Editing a nanobody against a mosquito SCP2 domain

The starting design was a nanobody modelled against an SCP2 domain-containing protein from Culicinae mosquitoes, with all three CDR loops and a little framework touching the target. Every structure and binding effect described here was computed, and none was measured.

Target sequence: MALKSDLIWDKLNERLTQIDRSKRSFTVVLFVHLRQEGKVVRSVVLDFCDLKISEIESTATSTADYPAERIDASVTIDDNDFYLVATKETTFAALIEQGKVDITGNKQAFLTLDEKFRKK

Starting nanobody: QVQLVESGGGLVQAGGSLRLSCAASGRTYSIRVAAWFRRAPGKEREFVAAIKILLGKTYYTDSVKGRFTISRDHAKNTVSLQMNSLRPEDTAVYYCAASRRLSLAEEVFTSWGQGTRVTVSA

A model of the two together, with the target as the first chain:
Amino acid sequence: MALKSDLIWDKLNERLTQIDRSKRSFTVVLFVHLRQEGKVVRSVVLDFCDLKISEIESTATSTADYPAERIDASVTIDDNDFYLVATKETTFAALIEQGKVDITGNKQAFLTLDEKFRKK
Amino acid sequence: QVQLVESGGGLVQAGGSLRLSCAASGRTYSIRVAAWFRRAPGKEREFVAAIKILLGKTYYTDSVKGRFTISRDHAKNTVSLQMNSLRPEDTAVYYCAASRRLSLAEEVFTSWGQGTRVTVSA
């Protein structure tokens, strides 16, 4: 079936394009690996440095555009849980506490992202 | 496994418009790129347009640029082709295709619909 998170990317991309580059301090590059039925089926780069979203091949841990030194953190998360974070029904903080996500690198970046998803 | 079903074909006068639709079912989360190809009578199948599903980036063959628009609807699991300013050379069977890869190469499209006929009369 389709992923629930497929419904949120247009909105997230729109929000990213509205960020004021002159006032921002959040410039991290994050990899998001989305699971369905226990397998990573979608992988996305949230680039807050260049203010863009890119789809990459599933399970890629780096790309030519995003070598390892450019990547601040990555999360592997069930698709439904990511949808719930993006729609403000849960937080990365809660999912970390519940042991429902695998994070490498700077996990504080995802806690900061919780705050950004909740600002209007 | 993904099933694709096209609709919206028909007969139209030159200069007219048609909108094709492609409905996807099955493991639709595996689809990364959807595309339209066409086969005119006596010719080989050719690429028309593609869309990367996640962020909606589009690609067109030169002969349809500015006249055709590919779009997708995540909620309906559909991809559409709006065809404006139709010409007799647009007459073909139009096929919806899907790929699990981000490449646009024809050989990576592993799911195909049965096709819908578009006829553009002079």

Numbering runs sequentially along each chain, without an antibody scheme. In CDR1, Gly26, Thr28 and Tyr29 hydrogen bonded to the target's N-terminal backbone, while Arg27 and Arg32 formed salt bridges with target Glu37 and Glu55. In CDR2, Leu54 and Leu55 rested against target Trp9. Arg101 and Leu102 of CDR3 met the target loop around Glu57, and framework residues Arg72 and His74 reached Asp10 and Asp6 on a target helix. This design was the first incumbent, the best so far, on which a variant was built and against which it was judged.

The predicted consequence of L55H was much weaker binding. In CDR2, Leu55 had lain against target Trp9 and Ile53, and with histidine there the nanobody could not be placed reliably. A polar ring probably suited this greasy patch less well than leucine.

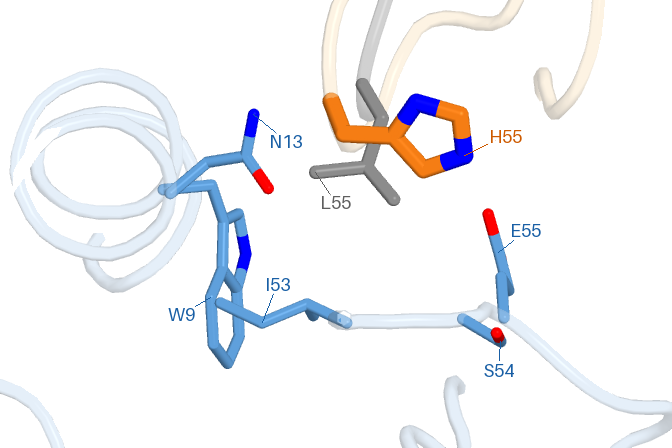
L55H near target Trp9, Ile53 and Ser54, with the old side chain in gray, the new one in orange and target residues in blue. Only one of the repeated predictions is pictured each time, with dashes for its possible hydrogen bonds; only those that persist from model to model count as bonds in the text.

Against the incumbent, R27K+Y29F+R32G+L102I was predicted to leave the nanobody a far poorer binder. No dependable pose emerged. Glycine removed the side chain that had paired with target Glu55, while the other edits altered residues facing target Glu37, the N-terminus and the Glu57 loop. The blame could not be assigned to any one of them.

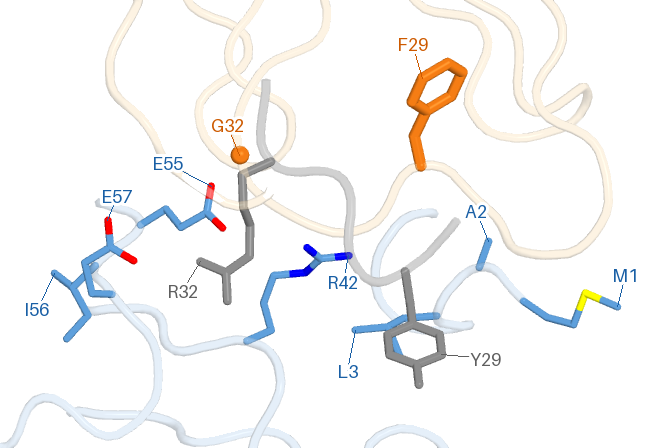
Y29F and R32G, overlaid on the incumbent's pose, with target Met1, Leu3, Arg42 and Glu55.

The Y29F variant roughly tied with the incumbent on predicted affinity and was not kept. Phenylalanine preserved the backbone hydrogen bonds to target Met1 and Arg42 and sat among the same target residues, Met1, Ala2, Leu3, Gln36 and Val41, now touching Glu37 too. The tyrosine hydroxyl therefore seemed dispensable.

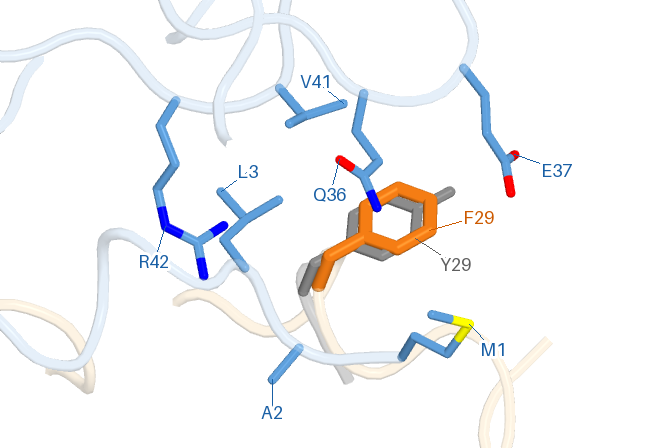
Y29F among target Met1, Ala2, Leu3, Gln36, Glu37 and Val41.

With L55K+L102Y, computed affinity for the target worsened sharply, and the binding position became uncertain. Lysine brought a charge to the position facing target Trp9 and Ile53, and tyrosine put a larger ring where leucine had fitted along target Glu55, Ile56 and Glu57. Either could have spoiled the fit.

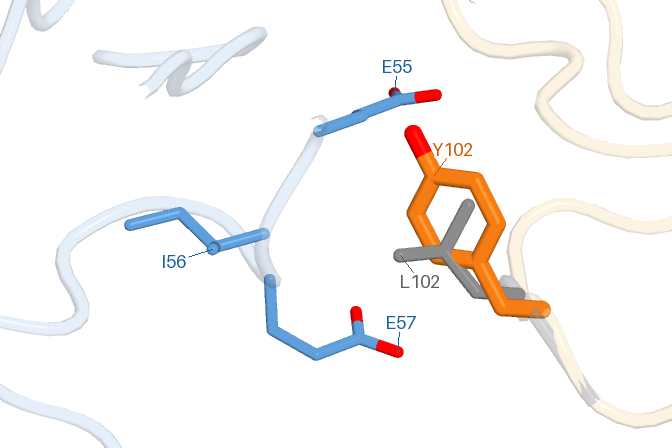
L102Y, overlaid on the incumbent's pose, beside target Glu55, Ile56 and Glu57.

G26L+R32Y+L55F+L102R greatly weakened modelled binding. Gly26 gained a side chain beside target Met1, position 32 lost the charge that had paired with target Glu55, and two packing leucines became larger residues. Crowding was plausible, but there was no trustworthy structure in which to check it.

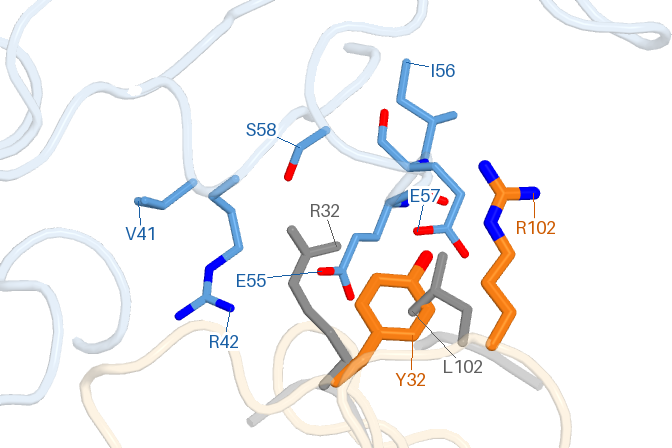
R32Y and L102R, overlaid on the incumbent's pose, with target Val41, Arg42 and Glu55 through Ser58.

G26L+Y29N was expected to make a poorer binder than the incumbent. Leu26 lost glycine's backbone hydrogen bond to target Met1. Asn29 hydrogen bonded to target Gln36 but no longer covered Leu3 and Val41, so a polar contact may have been poor compensation for the ring. Elsewhere, the binder's Arg27 and His74 let go of target Glu37 and Asp6, although the CDR2 leucines gained some packing.

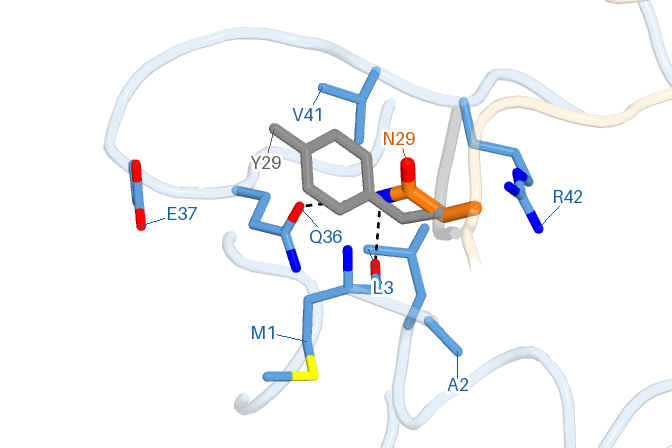
Y29N with target Met1, Ala2, Leu3, Gln36 and Val41.

The R32K variant won on predicted affinity and became the incumbent. In CDR1, arginine had hydrogen bonded to the backbone of target Val41 and paired with Glu55, but it also lay close to the target's positively charged Arg42. Lysine kept only the Val41 bond. Easing that repulsion may have outweighed the lost salt bridge, or the slimmer side chain may simply have fitted better.

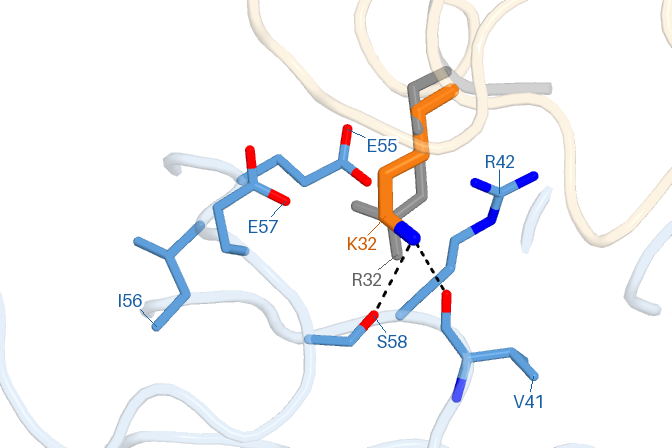
R32K beside target Val41, Arg42 and Glu55.

Next came Y29R+L54Y+L102K+S103Q, and computed affinity fell steeply. The complex had no reliable arrangement. Charged residues replaced the ring lying over target Leu3 and Val41 and the leucine beside target Ile56, which plausibly cost nonpolar packing. Larger side chains also arrived at position 54, facing target Trp9, and at position 103, which had only grazed target Glu57.

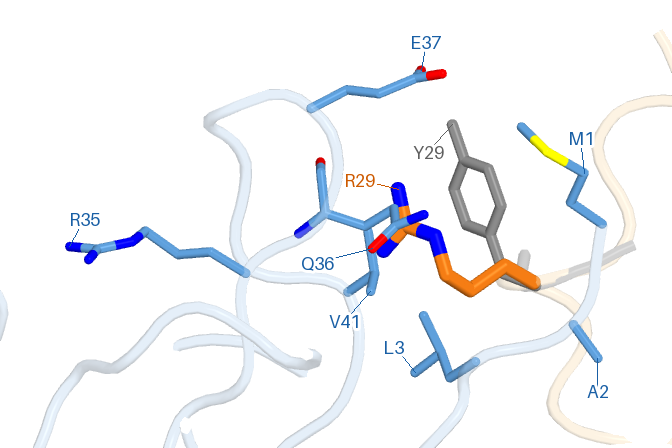
Y29R, overlaid on the incumbent's pose, with target Met1, Leu3, Gln36, Glu37 and Val41.

The predicted consequence of V33I+I53W was stronger binding, and both edits were carried forward. The binder's Ile53 had made no lasting contact, whereas Trp53, whose ring carries an NH donor, hydrogen bonded to target Asp6. Position 33 stayed off the target before and after, though an effect on loop shape could not be excluded. The binder's Leu54 also reached target Asp6, and Lys32 gained a salt bridge to target Glu55 while moving near Arg42, so that like-charge approach was apparently tolerable.

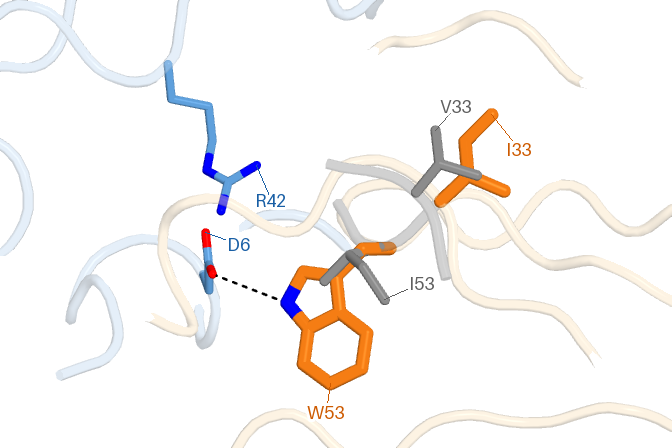
I53W and V33I with target Asp6 and Arg42.

Against this incumbent, T28K+I31V+L54F+R101L was predicted to give a much poorer binder. Lys28 merely leaned on target Met1 where threonine had made hydrogen bonds, and Leu101 gave up the salt bridge to target Glu57. Val31, like isoleucine, only brushed target Arg42. Phe54 left target Asp6 and spread onto Val44, Ile53 and Ser54, while the binder's Tyr29 lost its backbone bond to target Arg42. The broader packing seemingly failed to repay the lost polar contacts.

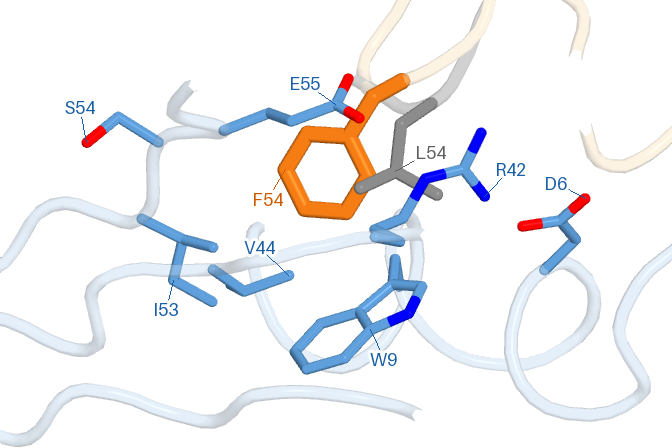
L54F among target Asp6, Trp9, Arg42, Val44, Ile53 and Glu55.

The T28I+Y29V+R101H+L102K variant lost to the incumbent on modelled affinity. Ile28 traded hydrogen bonds with target Met1 for contact with Ala2, and the smaller Val29 still reached target Leu3 and Val41 but not Gln36. In CDR3, neither His101 nor Lys102 held on to the target's Glu57 loop, and in CDR1, Lys32 lost its bond to target Val41. Loosening of both loops probably contributed.

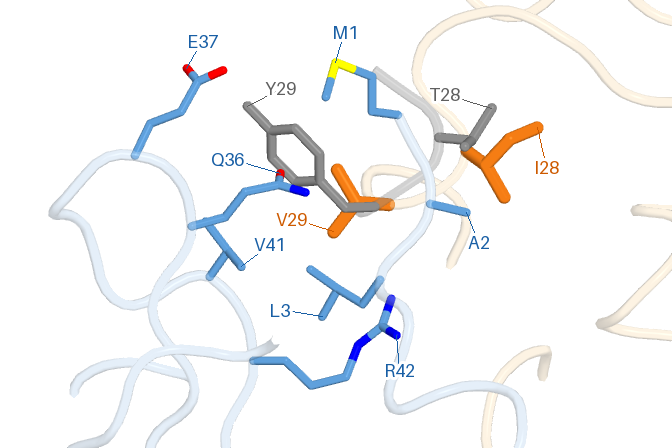
Y29V and T28I with target Met1, Ala2, Leu3, Gln36 and Val41.

With Y29F+S30T+A34L+R100E, predicted affinity improved, and the variant became the incumbent. The contacts did not explain why. Phe29 stayed in tyrosine's site, picking up target Ala2 and Glu37 but losing the packing against Met1 and the backbone bond to Arg42. Thr30, Leu34 and Glu100 had no persistent target contact, and Lys32 lost its salt bridge to target Glu55. Since Y29F alone had made little difference earlier, an indirect effect of the combination on the loops was one possibility.

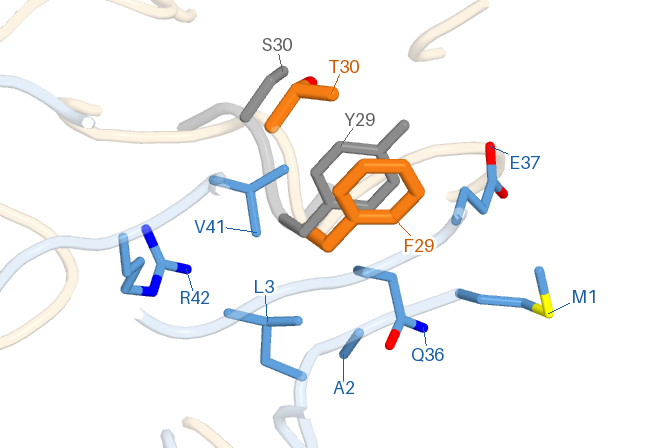
Y29F and S30T near target Ala2, Leu3, Gln36, Glu37 and Val41.

F29Y+W53I, which restored two starting residues, weakened predicted binding. The binder's Ile53 touched target Met1 but could not replace tryptophan's hydrogen bond to Asp6. Tyr29 gained bonds to target Glu37 and Arg42, yet binder positions 26, 28 and 29 all lost their backbone pairing with target Met1. The earlier tie between tyrosine and phenylalanine made the loss of Trp53 a reasonable suspect, though it was not tested alone.

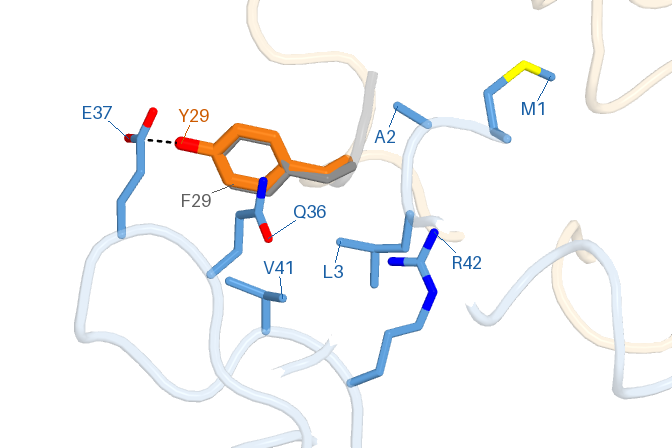
F29Y with target Met1, Leu3, Glu37, Val41 and Arg42.

L54G was predicted to leave the nanobody a far poorer binder than the incumbent. In CDR2, Leu54 had filled the space among target Asp6, Trp9, Arg42 and Glu55, and glycine scarcely reached any of them. Its neighbor Leu55 picked up target Trp9 and Glu55 without rescuing the variant. Lost packing was the likeliest cause, perhaps compounded by a floppier loop.

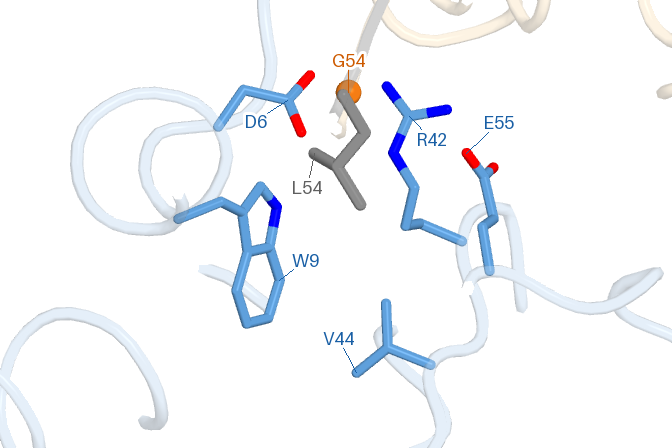
L54G among target Asp6, Trp9, Arg42, Val44 and Glu55.

The K32N+L55H variant lost heavily on computed affinity and yielded no convincing pose. Asparagine may have been too short to reach target Val41 and Glu55 as lysine had, and histidine replaced a leucine that lay against target Ile53 and Ser54. L55H alone had been very damaging in the starting design, so it might have been enough here too.

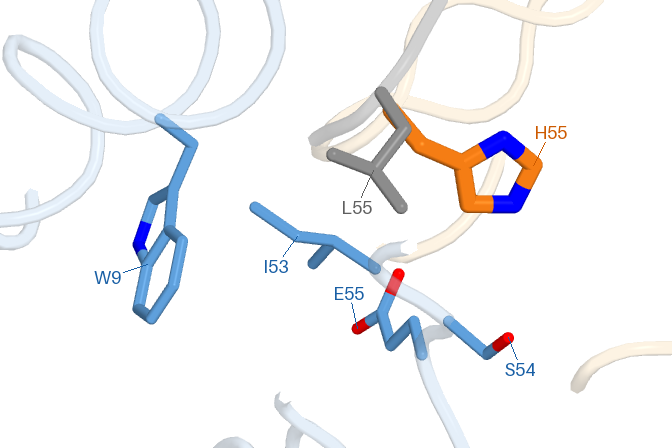
L55H, overlaid on the incumbent's pose, with target Trp9, Ile53, Ser54 and Glu55.

The best design overall therefore carried Y29F+S30T+R32K+V33I+A34L+I53W+R100E. It was predicted to bind far better than the start, and its interface was modelled with confidence.

Final nanobody: QVQLVESGGGLVQAGGSLRLSCAASGRTFTIKILAWFRRAPGKEREFVAAIKWLLGKTYYTDSVKGRFTISRDHAKNTVSLQMNSLRPEDTAVYYCAASERLSLAEEVFTSWGQGTRVTVSA

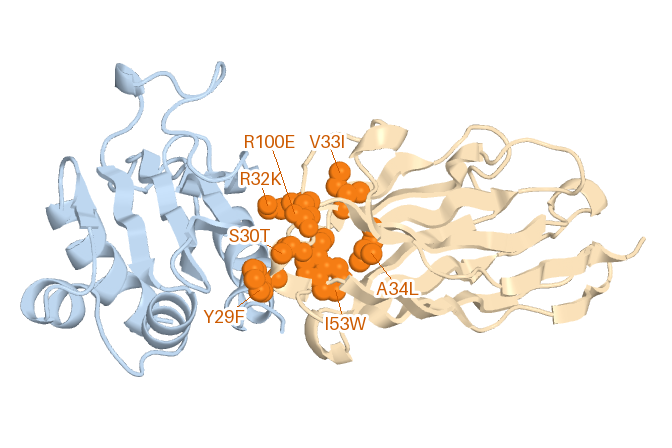
The whole final complex, with the target in pale blue, the binder in pale orange and side chains that differ from the start as orange spheres.

For this target, the predictions favored a CDR1 that paired its backbone with target Met1 through Gly26, Thr28 and position 29, and laid an aromatic ring from position 29 over target Leu3 and Val41. They preferred lysine to arginine at position 32, the only gain traced to a single edit. In CDR2 they favored leucines at 54 and 55, covering the target's Trp9 and Ile53 patch, and a tryptophan at 53 bonding to target Asp6, introduced together with Ile33. Thr30, Leu34 and Glu100 belonged to a favorable combination but had no clear role of their own.

Around that center, the best design retained Leu102 along target Glu55 to Glu57, His74 at target Asp6, and Arg27, Arg72 and Arg101 opposite target Glu37, Asp10 and Glu57, although none was tested alone. The predictions argued most clearly against glycine at binder position 54 and histidine at 55. Less directly, they also disfavored combinations that removed the ring at 29, replaced Leu102, or took the positive charge from 32 or 101.